# Reshaping a minibinder for a four-helix bundle

The target is a four-helix bundle protein from Polycyclovorans algicola, possibly one domain of it.

Target sequence: MSTPLALPLAVDACRELIVWMVNELYQFPRSQRYTLGTRIETLLLEVLERLLLSTCARPSEQARHLEPANAKLDLLRHLWRVALEVKAVAPKTHSHAAERLLDIAKQVGGWRRARGAP

The site spans helical surfaces, the N-terminal tail and a connecting loop. The binder is a 71-residue miniprotein with two helices.

Starting binder: METFEELFRKFRRAFRKDKRKVLKKIEERRKRSGRKYDPEDKKEQREFASRVLDNFEEEVERWARELARLR

The two are predicted to dock like this:
């Protein structure tokens, strides 16, 4: 892509979700905050890292970062469900972030395909 | 075309602004209290949030420096 480099929507969505998520993770009960909460934090950082790397990579190298980002998003969605199951988050809070995670995953999938799309 | 440094500087600036807002919101919630709580846990909660946000900022900076070396 020869246009000026700009942060993709997925990167902005990820940044906004990270900030929102910190506001939920700090409220986890102590028994889950430093275990489940920390694991969720780590996955969020790893997704962000992969999206930023993809932004800076040549188109032919972007899949190398976007495929791991998808895998980490999948794991993150599963851990977020665990947070609901152990009652670290309420159902409405869970649904909200689950939708945002799915949206990021859809954007990553579209990113992987969009360079070949019409 | 922006350099990697400029791109990360933009991200860092936005993230620092968001970090300040979240920490302020957490402090305001602490003042209002409506949560059953343990004073030590509230201190730990704030420290957790600050540490997480600082860690995100530090990792982005470390990663940006690493990529700059590859140029």
């Amino acid at each position: 892509m020869s246009t000026p480099l700009a942060l993709p929507l997925a990167v902005d969505a990820c940044r906004e979700l990270i900030v929102w998520m910190v506001n939920e993770l700090y409220q986890f009960p102590r028994s889950q905050r430093y275990t489940l909460g920390t694991r969720i934090e780590t996955l969020l950082l790893e997704v962000l890292e992969r999206l930023l790397l993809s932004t800076c990579a040549r188109p032919s190298e972007q899949a190398r970062h976007l495929e791991p980002a998808n895998a980490k998003l999948d794991l993150l969605r599963h851990l977020w469900r665990v947070a609901l199951e152990v009652k670290a988050v309420a159902p409405k809070t869970h649904s909200h972030a689950a939708e945002r995670l799915l949206d990021i995953a859809k954007q990553v999938g579209g990113w992987r395909r969009a360079r070949g799309a019409p | 075309m922006e350099t990697f440094e400029e791109l990360f500087r933009k991200f860092r600036r936005a993230f620092r602004k968001d970090k300040r807002k979240v920490l302020k919101k957490i402090e305001e919630r602490r003042k209002r209290s409506g949560r059953k709580y343990d004073p030590e846990d509230k201190k730990e909660q704030r420290e957790f949030a600050s540490r997480v946000l600082d860690n995100f900022e530090e990792e982005v900076e470390r990663w940006a420096r690493e990529l700059a070396r590859l140029r």

Every structure and outcome here is computed, and none is measured. Each step makes swaps in the working design, the best so far, and is compared with it.

## A49P+F56L

Is A49P+F56L affinity-enhancing, affinity-reducing or neutral? Affinity-reducing, by prediction. In the binder's second helix, A49 rests against target Y26, and F56 against target I18, E41, L44 and L45. The variant cannot be placed reliably. Proline may distort the helix, or leucine may underfill the ring's space.

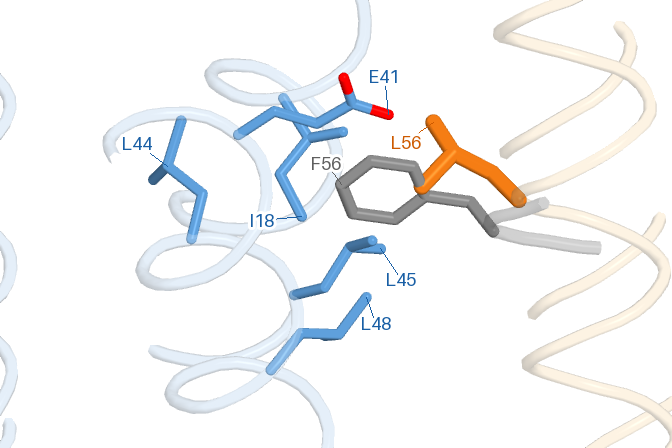
F56L beside target I18, L44 and L45, with the old side chain gray, the new one orange and target residues blue. In every panel, a dashed line is a polar contact in that particular model; the text follows the consensus of the predictions, so the two can differ.

## F11E+E40H

A quick check on F11E+E40H: gain, loss or wash? A predicted loss. Binder F11, in the first helix, lies against target V11, R15 and L48, while binder E40 only grazes target R30. No dependable arrangement emerges. Putting a charge among greasy neighbours is the likelier cost.

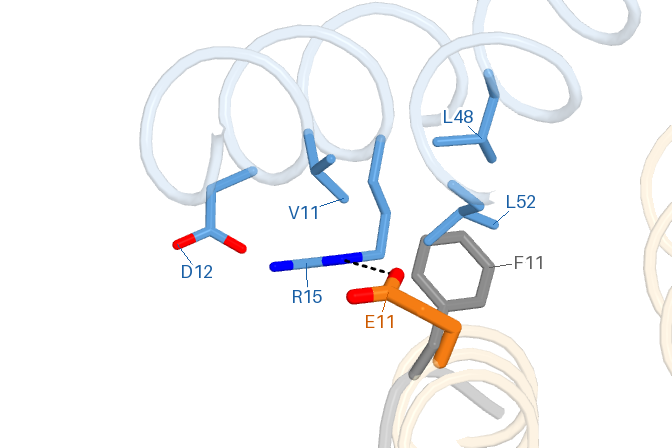
F11E near target V11, R15 and L48.

## L7M+R29E

Is L7M+R29E a stronger binder? No, it is modelled as weaker. Binder L7 touches target L5, L7 and T55; methionine keeps only T55. Binder R29's hydrogen bond to target Q27 disappears, leaving glutamate brushing target Y26. Binder F8 also leaves target C56, so looser packing may contribute.

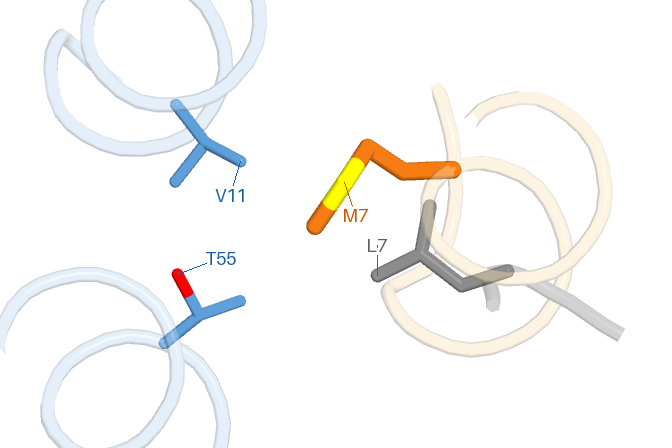
L7M near target V11 and T55, with the old binder laid onto the new pose.

## M1V+R35F

Would you call M1V+R35F a gain or a loss? Seemingly a loss, as computed. Neither binder loop position holds the target steadily, before or after. Elsewhere, binder F4 and F8 lose target C56, and binder L67 loses target L53. The contacts do not reveal why.

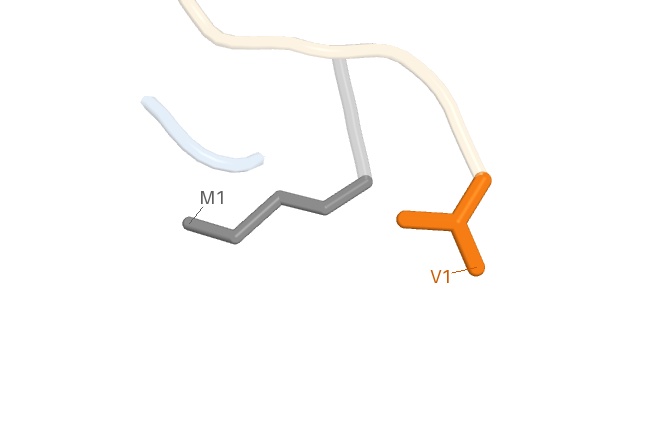
M1V, with the old binder laid onto the new pose and no target residue close enough to draw.

## E2L+D18G

How would you classify the effect of E2L+D18G on affinity? Enhancing, in the prediction, so this becomes the working design. Binder position 2 skims target L5 either way. Glycine surrenders binder D18's salt bridge to target R15 and most of its contact with target V19; binder V22 and L67 also lose contacts.

In exchange, binder M1 reaches target L5, binder L7 reaches target L52, and binder K10 pairs with target D12. The binder may settle more favorably, though neither swap can claim the credit alone.

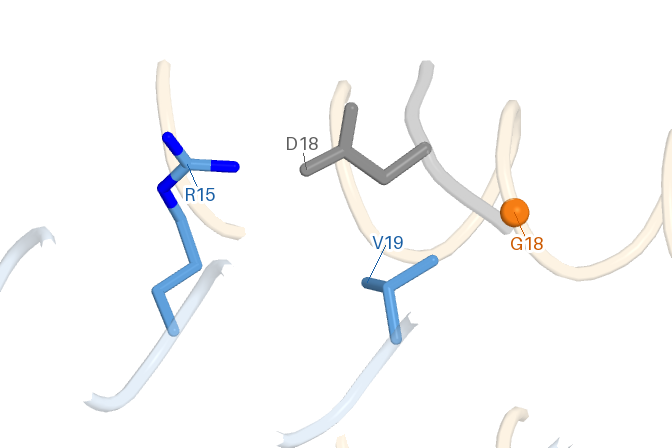
D18G beside target R15 and V19.

## R29S+N55R

Gain, loss or wash for R29S+N55R? A computed gain, and both swaps carry forward. Serine gives up binder R29's hold on target Q27. In the second helix, binder N55 scarcely reaches target E41 and L45, whereas arginine forms a salt bridge with E41, hydrogen-bonds to target T42 and leans on L45. Its length and charge plausibly outweigh the lost bond.

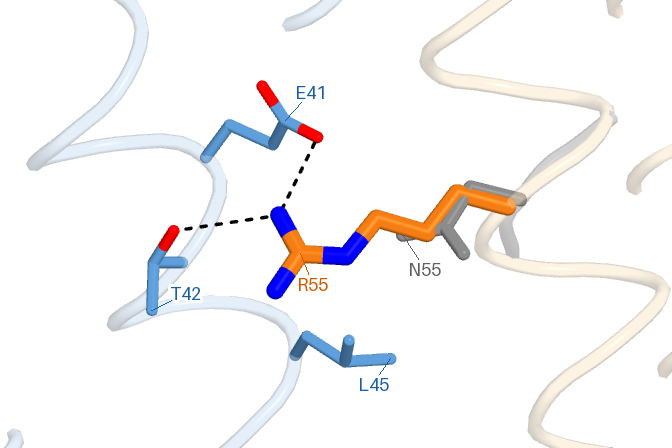
N55R with target E41, T42 and L45.

## L7F+E40W

Does L7F+E40W bind more strongly? No, it is predicted to be far weaker. Binder L7 sits against target L7 and L52, and binder E40 at the fringe of target R30. With both enlarged, the binder's placement becomes uncertain. A rigid ring may crowd position 7, though tryptophan could also contribute.

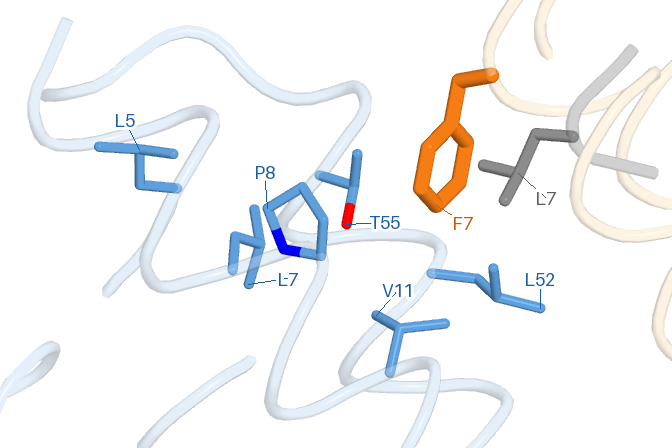
L7F among target L5, L7, L52 and T55.

## E44D+F56K

In your view, does E44D+F56K help or hurt? It appears to hurt predicted binding badly. Binder E44 forms salt bridges with target R30 and R33, and binder F56 covers the patch around target I18, L44 and L45. The variant finds no convincing fit. Aspartate may fall short of the arginines, while lysine brings charge to an oily surface.

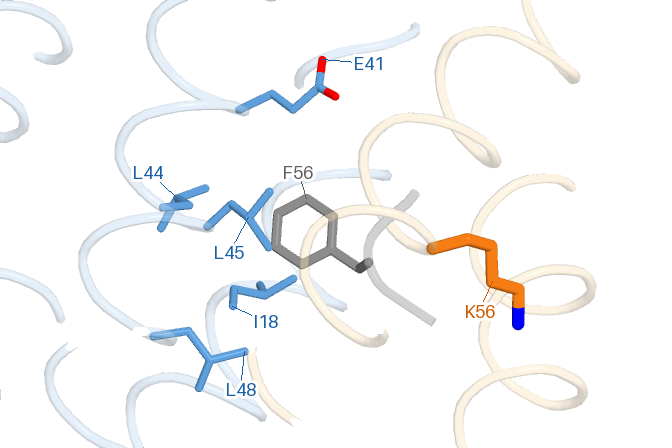
F56K near target I18, L44 and L45, with the variant laid onto the earlier design's pose.

## W63Y+R71L

Is W63Y+R71L enhancing, reducing or neutral? It sharply reduces computed affinity. Binder W63 spreads across target L45, L48, E49 and L52. Tyrosine hydrogen-bonds to E49 and touches target L53 but abandons the other leucines. At the binder's tip, leucine loses R71's hydrogen bond to the target C56 backbone. Binder L7 and F8 shed contacts too, suggesting this whole end loosens.

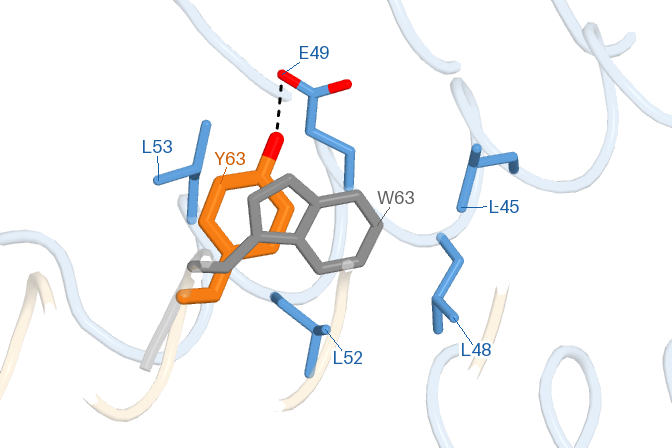
W63Y with target L45, L48, E49, L52 and L53.

## M1V+F48D

What about M1V+F48D: gain, loss or wash? A large predicted loss. Binder M1 now lies along target P4, L5 and A6, and binder F48 nestles among target L25, Y26, R33 and Y34. The variant has no trustworthy placement. Aspartate probably cannot replace the ring's packing, though M1V was also part of an earlier loss.

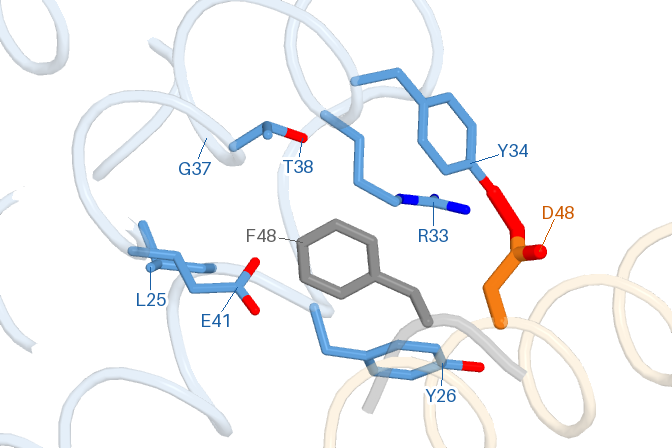
F48D near target L25, Y26, R33 and Y34.

## A14I+V60L

Is A14I+V60L the stronger binder? No, it is expected to be weaker. Binder position 14 meets target R15 either way, and position 60 trades a faint touch on target L48 for one on L52. Binder F11 gains target L7, but binder M1 loses target L5 and K10 loses target D12. The added bulk may nudge the binder aside.

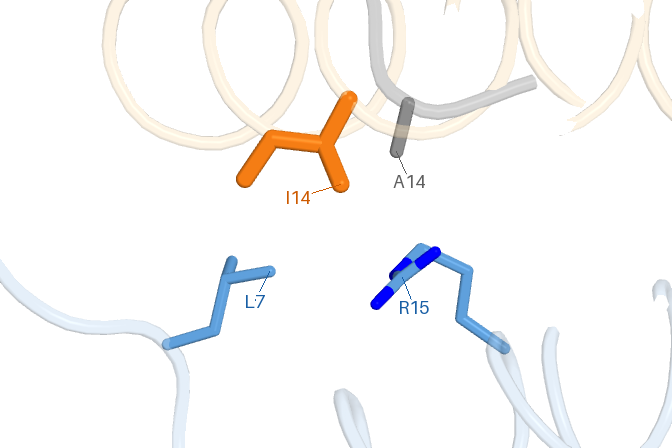
A14I near target L7 and R15, with the old binder laid onto the new pose.

## F11M+A64G

Would you judge F11M+A64G a gain or a loss? Seemingly a gain, by prediction, and it becomes the working design. Binder F11 touches target V11, R15, L48 and L52; methionine keeps only R15. Binder position 64 has no lasting contact either way. Binder K10 loses its salt bridge to target D12 but escapes the like charge of R15.

These contacts do not readily explain the gain. Perhaps flexible, uncharged methionine is accommodated where glutamate is not.

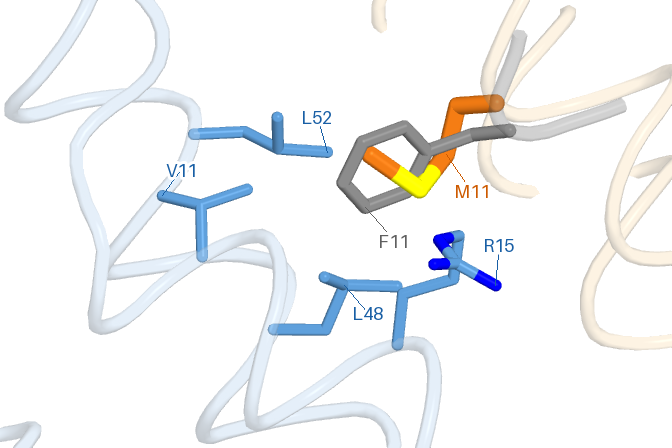
F11M with target V11, R15, L48 and L52.

## V22L+E59K

Which category fits V22L+E59K: enhancing, reducing or neutral? Strongly affinity-reducing, as modelled. Binder V22 touches target Y26, and leucine adds target V22 and N23. Binder K25 gains a hydrogen bond to N23, and position 59 stays against target L45. However, binder R55 loses its bond to target T42, perhaps displaced by the new positive charge a helical turn away.

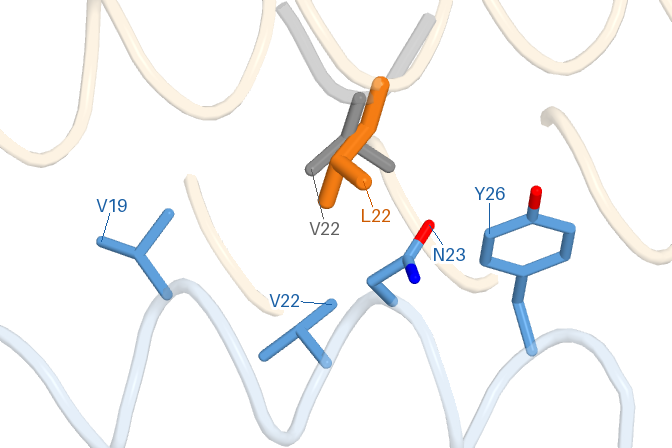
V22L beside target V19, V22, N23 and Y26.

## Q45R+V52A

Is Q45R+V52A a gain, a loss or a wash? A predicted wash, so the working design stands. Arginine keeps binder Q45's contact with target Y26 but nears positively charged target R33. Alanine keeps binder V52's contact with target E41 and adds target V22. Binder D41 loses its salt bridge to target R30. These changes may roughly cancel.

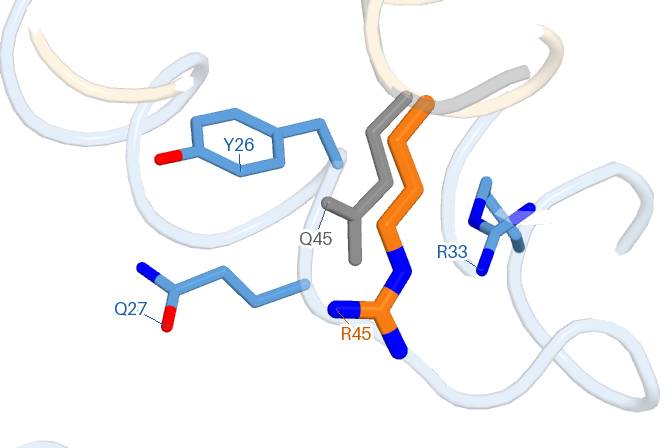
Q45R near target Y26, Q27 and R33.

## L7K+E59K

Does L7K+E59K make a stronger binder? No, a much weaker one, by prediction. Lysine loses binder L7's contact with target L52, as might be expected of a charge beside leucine. Binder L2 loses its backbone bond to target L5, although binder E44 gains one to target Y34. Binder K59 still touches target L45, and again binder R55 lets go of target T42, which makes E59K a suspect.

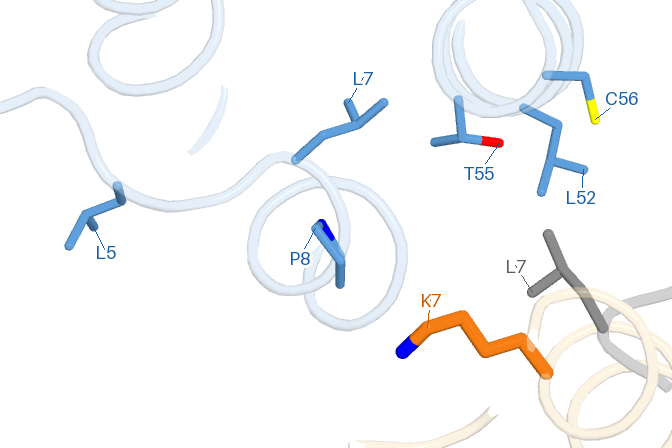
L7K near target L5, L7, L52 and T55.

## L2M+Q45R

Do you expect L2M+Q45R to gain or lose? It seems to lose predicted affinity. Methionine preserves binder L2's backbone bond to target L5. Binder R45 keeps target Y26 but now presses against target R33, like charge against like. Binder E44 gains a backbone bond to target Y34, while binder F15 loses target R15. Repulsion may contribute, but Q45R was tolerated alongside V52A, so the cause remains open.

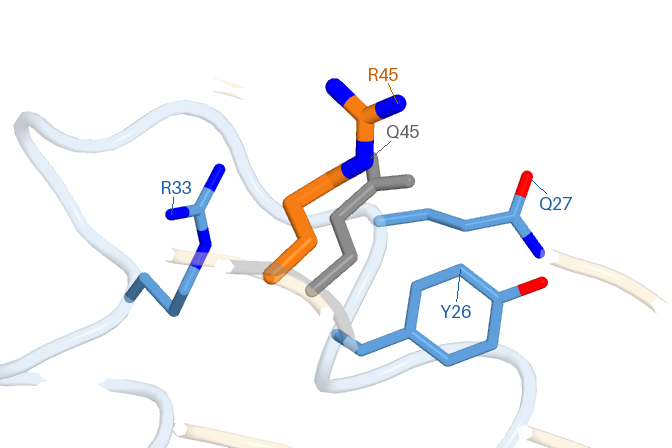
Q45R alongside target Y26, Q27 and R33.

## What this target wants

The best design combines E2L+D18G, R29S+N55R and F11M+A64G. Its interface is modelled with confidence, and its predicted binding is far better than the starting binder's.

Final binder: MLTFEELFRKMRRAFRKGKRKVLKKIEESRKRSGRKYDPEDKKEQREFASRVLDRFEEEVERWGRELARLR

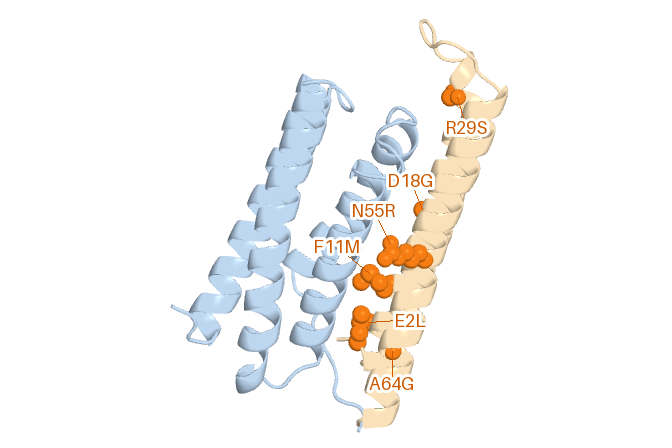
The final complex, with the target pale blue, the binder pale orange and side chains that differ from the start as orange spheres.

Because swaps came in pairs, preferences at single positions are inferences. The predictions favor large aromatics along the binder's second helix: F48 by target Y26 and Y34, F56 on target I18, L44 and L45, and W63 across target L45, L48 and L52. In the first helix they favor leucine at 7, facing target L52, and accommodate methionine at 11.

Around this core they favor complementary charges: binder D41 and E44 toward target R30 and R33, and binder R55 toward target E41 and T42. At the binder's ends, M1 lies against the target's tail and R71 bonds to the target backbone.

They argue against charge at binder positions 7, 11, 48 and 56, smaller side chains in place of the second helix's aromatics, proline within that helix, and lysine at 59. Extra bulk or additional contacts do not by themselves improve predicted binding.